Mutating an antibody Fv against PTS lactose/cellobiose transporter subunit IIA

The binder covered a mostly helical surface on an Actinomycetes PTS lactose/cellobiose transporter subunit IIA. One part was a short turn between two helices, and the other was the C-terminal helix, where glutamates and an arginine lay among hydrophobic side chains.

Target: MSTTPSQAPNDEAMKIIINAGKGRTDTYAALSAVAEGDFRRAGELLESADKSVSEAHVVHTDRIQQEASGEPTAYSMLFTHAEDTLMTAYGELRLVRKMLPIFENYETRLRALEEREVAQP

Starting Fv: VH: QVQLQQSGAEVKKPGESLKISCEASGYTFTDYWIGWVRQMPGKGLEWMGIIKPRTGSIRYSPPFQGQVTITADRSITTAYLEWSSLKASDTAMYYCARGPRYRILSPLYPWGQGTLVTVSS VL: DIQMTQSPDSLAVSLGERATINCESSQTLFDKLNKVNDLAWYQQKPGQPPKLLISWASKRFSGVPDRFSGSGSGTSFTLTISSLQAEDVAVYYCQQIYSSPNTFGQGTRLEIK

Folding the sequences together gives this model.
Amino acid sequence: MSTTPSQAPNDEAMKIIINAGKGRTDTYAALSAVAEGDFRRAGELLESADKSVSEAHVVHTDRIQQEASGEPTAYSMLFTHAEDTLMTAYGELRLVRKMLPIFENYETRLRALEEREVAQP
Amino acid sequence: QVQLQQSGAEVKKPGESLKISCEASGYTFTDYWIGWVRQMPGKGLEWMGIIKPRTGSIRYSPPFQGQVTITADRSITTAYLEWSSLKASDTAMYYCARGPRYRILSPLYPWGQGTLVTVSS
Amino acid sequence: DIQMTQSPDSLAVSLGERATINCESSQTLFDKLNKVNDLAWYQQKPGQPPKLLISWASKRFSGVPDRFSGSGSGTSFTLTISSLQAEDVAVYYCQQIYSSPNTFGQGTRLEIK
Repeated sequence: MSTTPSQAPNDEAMKIIINAGKGRTDTYAALSAVAEGDFRRAGELLESADKSVSEAHVVHTDRIQQEASGEPTAYSMLFTHAEDTLMTAYGELRLVRKMLPIFENYETRLRALEEREVAQP
Repeated sequence: QVQLQQSGAEVKKPGESLKISCEASGYTFTDYWIGWVRQMPGKGLEWMGIIKPRTGSIRYSPPFQGQVTITADRSITTAYLEWSSLKASDTAMYYCARGPRYRILSPLYPWGQGTLVTVSS
Repeated sequence: DIQMTQSPDSLAVSLGERATINCESSQTLFDKLNKVNDLAWYQQKPGQPPKLLISWASKRFSGVPDRFSGSGSGTSFTLTISSLQAEDVAVYYCQQIYSSPNTFGQGTRLEIK
């Protein structure tokens, strides 16, 4: 752990922004992989996105617990932006995970059609 | 009838650029992935990469990433494989082959006739 | 990347006899979503491009003679030619279509004994 207490609000905000951003990048890449029918890669990217968003969430949870304990916390527009970024990344990730079974159903149907095209009667 | 017609054999010197072509006919070009496979003299098949003409989505095998450029021109239903600076180790037979309609992970059929590229000092 | 290993590298078989070519992957090729094995077999005759023989481990491509069959699952797959014909002299390749890049085996050269 390499955090410095005197920089906590800006350091926390930057950690959230970076990790949430990585999560969003991987979430969008997972959708692209779904569009290509590459569901294994999509699953790997969503797993990576989960890790990144979870790291950002830990930092956010620590800040909330600090405020709930009555400790003084500095208000920051950067931290507010970081929270918005995290909530957006989290929402996008959960939405893509909910949509995945729909596309998996289409994948199995399309593969069955492709198998008929290569088969000989 | 689905056909992939490749450009003719090439004899080049190291350092020269080259762009070989694969012209598709008999199907809706933009609907299907089209890929490139290298076969070095006396060696097996190497999956180089694949492109979806409708979207421009491209995947390269890692050894080829940054070494060649795969493009497609929808107006003339043609895919391309391009080197900016050939090496003697690029001497090989190069095949194009059609992938599936939407999925990147499918068998390749049909194949072009091949383009022999010879790079010698 | 998934490594694909074929055996043997070269095989000589008498006309009319059975030829067996094996392909092993470094990880499973079973697609739990589609419940198929993501493996293809190709035939490359001298001076010709490869031709698709078998899709999804066991499905013969249109026009492929009945003597060609594919079997196996998981990490181990087999191409069988039940009665070798002269025109079957070729190099045979397996390919995994499970993940990108879709790697090929190194090839198995089949000859007449």

All structures and outcomes here came from computational prediction, and none was confirmed by experiment. H: and L: mark the binder's heavy and light chains, each numbered sequentially, and residues without a prefix belong to the target.

L:N34Y, in CDR-L1, was disfavored by the calculation relative to the starting baseline. L:Asn34 had hydrogen-bonded to Glu107 and rested against Arg111. The mutant could not be placed reliably, but a bulky ring plausibly fitted poorly where a short amide had reached the carboxylate.

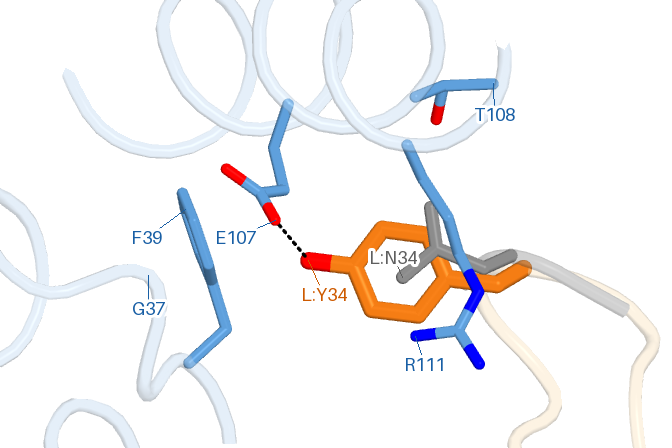
L:N34Y near Glu107 and Arg111, with the old side chain in gray, the new one in orange and target residues in blue. Only one of the repeated predictions is pictured each time, with dashes for its possible hydrogen bonds; only those that persist from model to model count as bonds in the text.

L:W56Y, in CDR-L2, made little difference and was not kept. Tryptophan had lain against Arg111 and Glu115, whereas the smaller tyrosine covered only Arg111. Elsewhere, H:Ile104 gained packing on Glu36. Either aromatic ring seemed adequate.

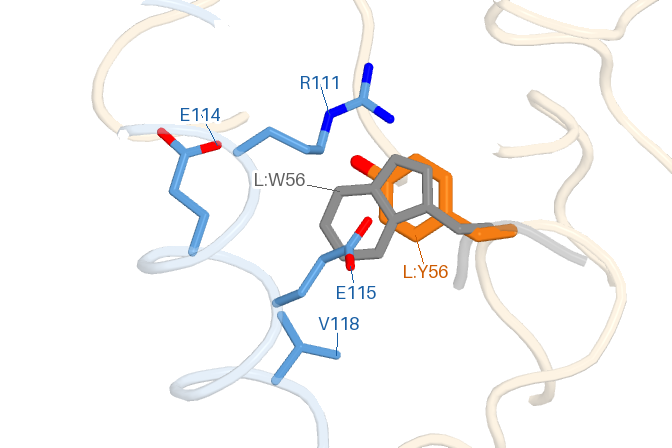
L:W56Y beside Arg111 and Glu115.

The calculation disfavored H:R59K + H:L105Y + L:L33S. In the baseline, H:Arg59 formed salt bridges with Glu36 and Asp38, H:Leu105 touched Asp38, and L:Leu33 sat among Phe39, Glu104, Glu107 and Thr108. The mutant's pose was uncertain, and no single mutation could be blamed.

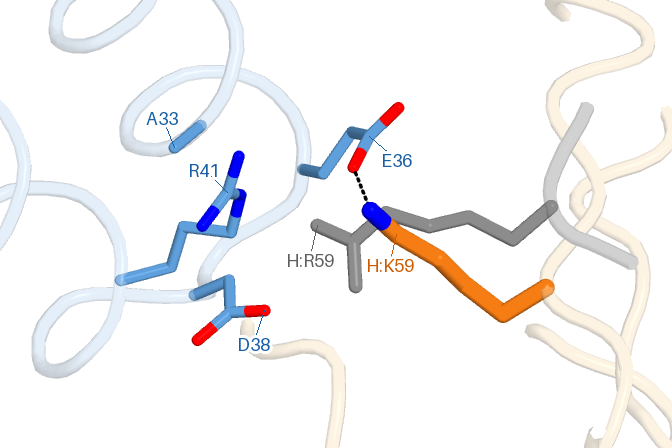
H:R59K with Glu36, Asp38 and Arg41.

L:L33A alone was strongly disfavored. No dependable pose emerged, but alanine was probably too short to span Phe39 and the C-terminal helix as leucine had. The serine in the previous mutant may have shared that problem.

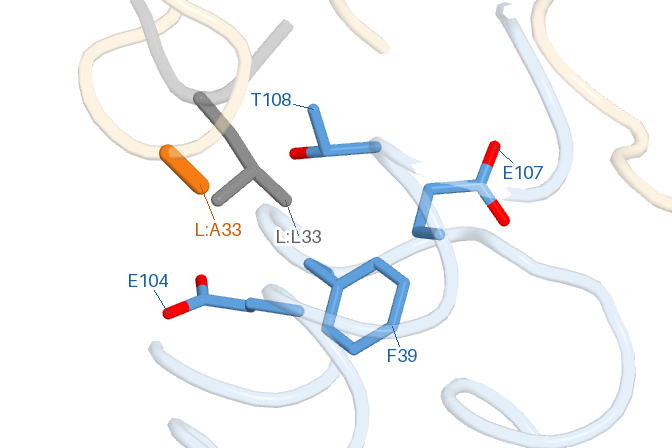
L:L33A among Phe39, Glu104, Glu107 and Thr108.

H:Y102V + H:I104W + L:Y98H was also heavily disfavored. H:Tyr102 had leaned on Leu110 and Glu114, H:Ile104 had shared a backbone hydrogen bond with Glu36, and L:Tyr98 had touched Arg40. Losing tyrosine surface or crowding the turn with tryptophan could have hurt, but the modelled complex was too uncertain to say.

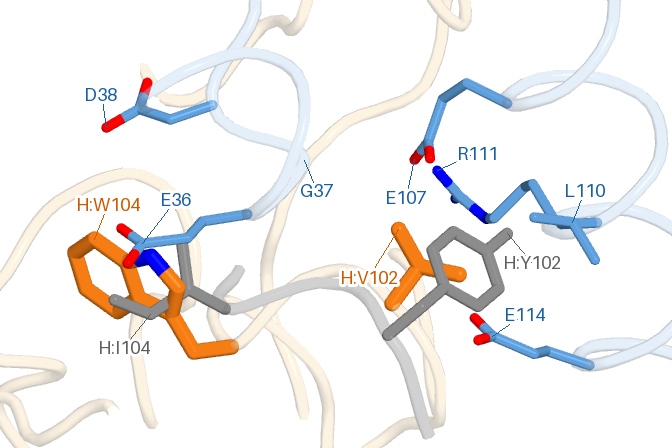
H:Y102V + H:I104W near Glu36, Leu110 and Glu114.

For H:L105P, in CDR-H3, the calculation was strongly unfavorable and gave no trustworthy placement. Leucine had contacted Asp38. Proline removes a backbone NH and restricts the chain, so it may have distorted the loop as well as shortening the side chain.

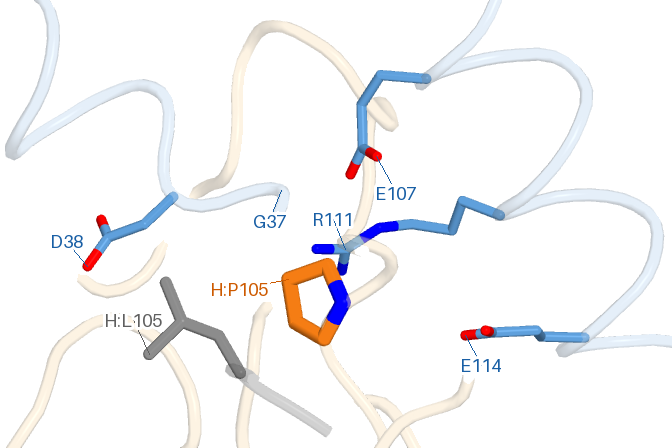
H:L105P laid onto the earlier design's pose, near Gly37 and Asp38.

H:Y109W came out about level, leaving the baseline unchanged. This CDR-H3 ring traded contact with Val118 for contact with Glu117, apparently an even exchange.

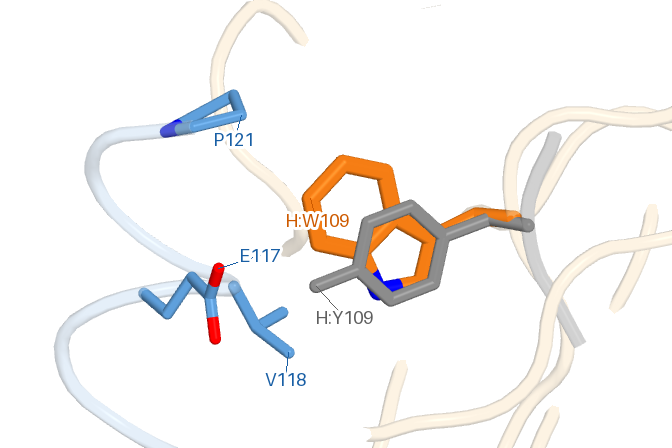
H:Y109W beside Glu117 and Val118.

L:S62W was favored by the calculation and became the baseline. The CDR-L2 serine had only grazed the target's C-terminal end. Tryptophan lay against Ala119, Gln120 and Pro121, and its backbone hydrogen-bonded to that of Val118. The broad ring probably supplied useful packing at this edge, although H:Arg59 stopped packing against Arg41.

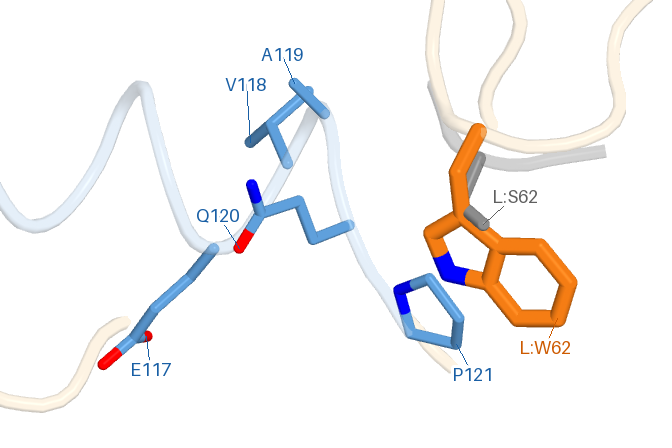
L:S62W with Val118, Ala119, Gln120 and Pro121.

On that background, H:Y102Q + L:V36I + L:D38I was strongly disfavored. H:Tyr102 had touched Leu110, while L:Val36 had packed against Arg111 and L:Asp38 had paired with its charge. The new contacts could not be established, but removing a ring and a salt bridge together was a plausible cause.

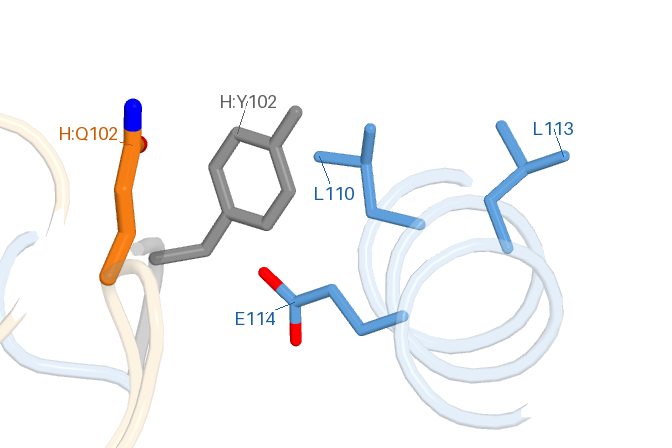
H:Y102Q near Leu110, Leu113 and Glu114.

The calculation favored H:R103L + L:D31S + L:S99N, and all three were carried forward. H:Arg103 had made salt bridges with Glu107 and Glu114, but close to the positive Arg111. Leucine instead nestled against Gly37, Phe39, Leu110 and Arg111, with a backbone hydrogen bond to Glu114. L:Ser31 gave up the aspartate's salt bridge to Arg111, and L:Asn99 stayed peripheral.

Nearby, H:Pro100 and H:Arg101 gained contacts with Glu114, and H:Tyr32 with Glu117, while H:Leu105, H:Ser106 and L:Leu33 lost Asp38, Glu114 and Phe39, respectively. Repacking and reduced repulsion may have outweighed the lost charge pairs, though no mutation was isolated.

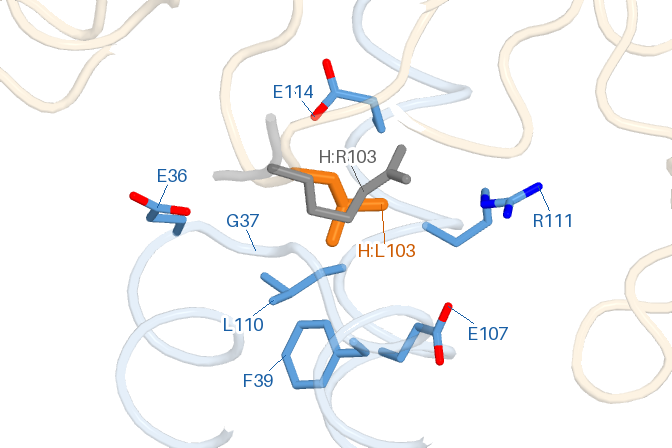
H:R103L among Gly37, Phe39, Leu110, Arg111 and Glu114.

H:T55I + H:P100R + H:L103S was favored and became the next baseline. Where proline had simply touched Glu114, H:Arg100 formed salt bridges with Glu107 and Glu114 and lay along Arg111. H:Ser103 surrendered most of leucine's packing but hydrogen-bonded to the Gly37 backbone. The backbone bond from H:Ile104 to Glu36 returned, as did the contact between L:Leu33 and Phe39. H:Ile55, like the threonine before it, made no consistent contact. The glutamate pair may have been better served by an arginine at this new position, but the gain belonged to the whole set.

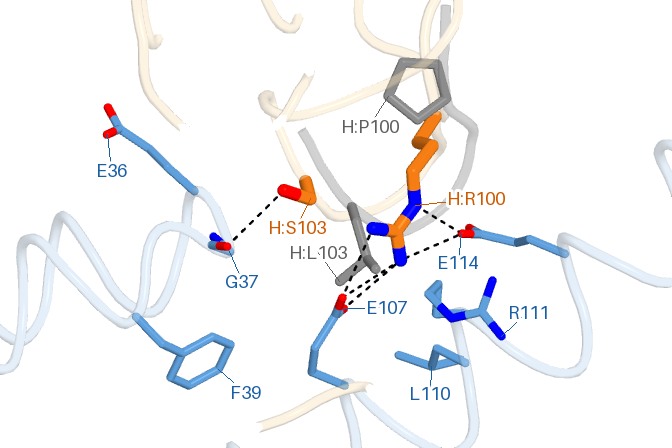
H:L103S + H:P100R with Gly37, Glu107, Arg111 and Glu114.

H:R101A + L:F61A was favored by the calculation too, and both were kept. H:Arg101 had formed a salt bridge with Glu117, whereas alanine bonded through its backbone to Glu114. L:Ala61 lost most of phenylalanine's contact with Val118. H:Leu105 also left Asp38, and L:Trp62 left Gln120. These changes, mostly losses, did not explain the improvement.

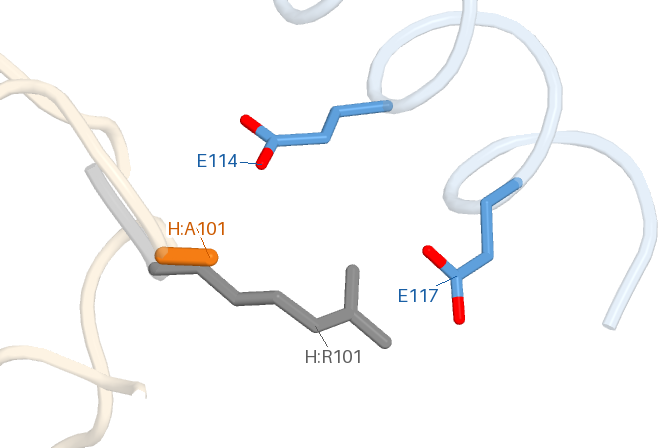
H:R101A beside Glu114 and Glu117.

L:S31D + L:K59T + L:N99R was neither favored nor disfavored, so the baseline stood. L:Asp31 gained a salt bridge with Arg40. L:Thr59 hydrogen-bonded to Glu115 but lacked lysine's reach to Ala119. L:Arg99 exchanged a hydrogen bond to Arg40 for a salt bridge with Glu44, while bringing its charge near Arg40. Gains and costs may have cancelled.

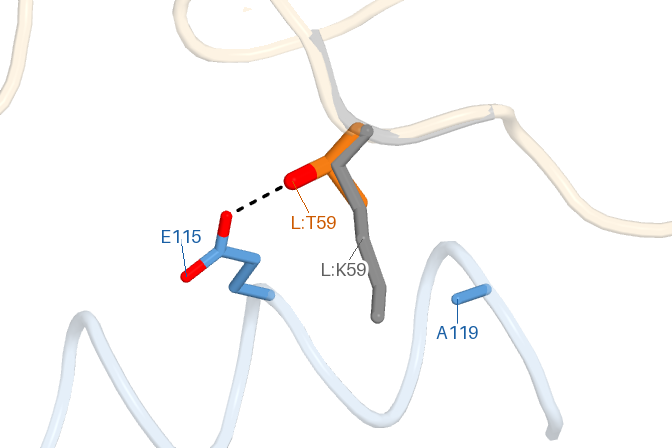
L:K59T near Glu115 and Ala119.

The calculation strongly disfavored H:Y102D + L:L33Y + L:D38Y. By now H:Tyr102 lay between the turn and the helix, touching Ala35, Gly37, Phe39, Glu107 and Leu110 and hydrogen-bonding to the Val34 backbone. Aspartate retained only the Leu110 packing and put negative charge near Glu107 and Glu114. L:Tyr33 kept only Glu104, and L:Tyr38 lost the aspartate's salt bridge, which in this baseline was with Arg40. Any of these could have contributed, and renewed contact between L:Trp62 and Gln120 did not compensate.

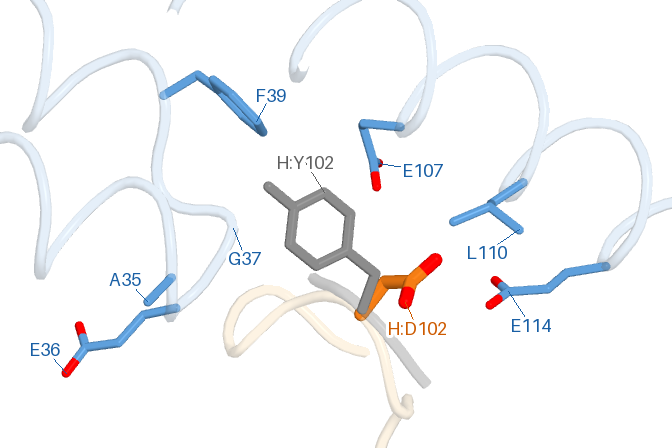
H:Y102D among Phe39, Glu107, Leu110 and Glu114.

H:R59K + H:Y102E + L:N34G was disfavored. H:Lys59 paired with Glu36 but no longer with Asp38, and L:Gly34 lost the hydrogen bond to Glu107. H:Glu102 packed only against Leu110 and sat near Glu114, again suggesting that an acid suited this site poorly. Elsewhere, H:Ser57 released Glu36 and L:Asp38 gained a salt bridge with Arg111.

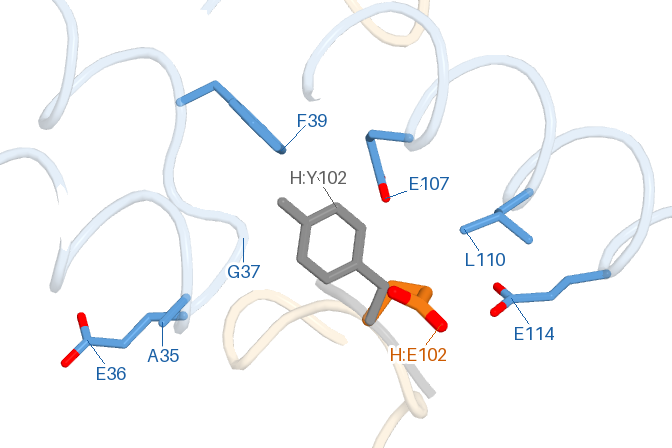
H:Y102E near Phe39, Leu110 and Glu114.

H:W33R + H:R100N + L:V36E was strongly disfavored by the calculation. In CDR-H1, H:Arg33 replaced tryptophan's packing on Glu36 with a hydrogen bond to the Ala35 backbone. H:Asn100 hydrogen-bonded to Glu114 but lost arginine's salt bridges, and H:Ser103 lost its bond to Gly37. L:Glu36 paired with Arg111, which valine had merely touched, but also approached Glu115. A poorer charge match to the acidic helix was a reasonable inference.

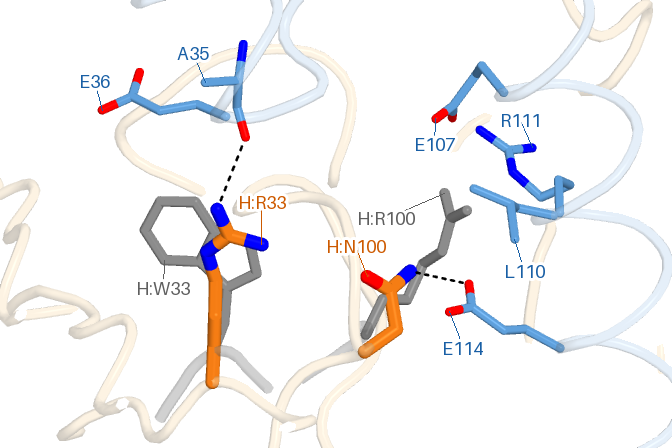
H:R100N + H:W33R with Ala35, Glu36, Glu107 and Glu114.

The best design was therefore the baseline reached with H:R101A + L:F61A. In full, it carried H:T55I + H:P100R + H:R101A + H:R103S + L:D31S + L:F61A + L:S62W + L:S99N. The calculation strongly favored it over the start and predicted its interface with confidence.

Final Fv: VH: QVQLQQSGAEVKKPGESLKISCEASGYTFTDYWIGWVRQMPGKGLEWMGIIKPRIGSIRYSPPFQGQVTITADRSITTAYLEWSSLKASDTAMYYCARGRAYSILSPLYPWGQGTLVTVSS VL: DIQMTQSPDSLAVSLGERATINCESSQTLFSKLNKVNDLAWYQQKPGQPPKLLISWASKRAWGVPDRFSGSGSGTSFTLTISSLQAEDVAVYYCQQIYNSPNTFGQGTRLEIK

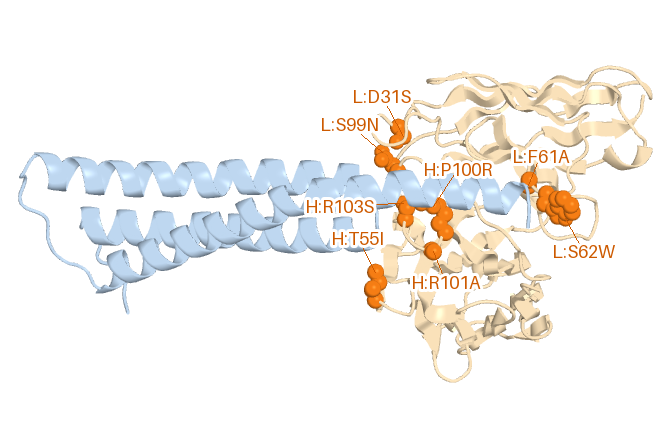
The whole final complex, with the target in pale blue, the binder in pale orange and side chains that differ from the start as orange spheres.

Overall, the predictions favored a binder that held the turn and the C-terminal helix together. Single mutations gave the clearest evidence, supporting a sizeable aliphatic side chain at L:Leu33, a compact hydrogen-bonding one at L:Asn34 and a broad ring at L:Trp62. Combined mutations and contacts suggested a positive charge at H:Arg100 for Glu107 and Glu114, an aromatic hydrogen-bond donor at H:Tyr102, and a small polar residue at H:Ser103 beside Gly37. H:Trp33 and H:Arg59 covered the acidic turn, and L:Asp38 supplied a partner for a target arginine.

The changes to avoid, by these predictions, were shrinking L:Leu33, putting a bulky ring in place of L:Asn34, replacing H:Leu105 with proline and, probably, substituting an acid for H:Tyr102. The aromatic swaps at L:Trp56 and H:Tyr109 mattered little, and extra salt bridges did not guarantee a better predicted interface.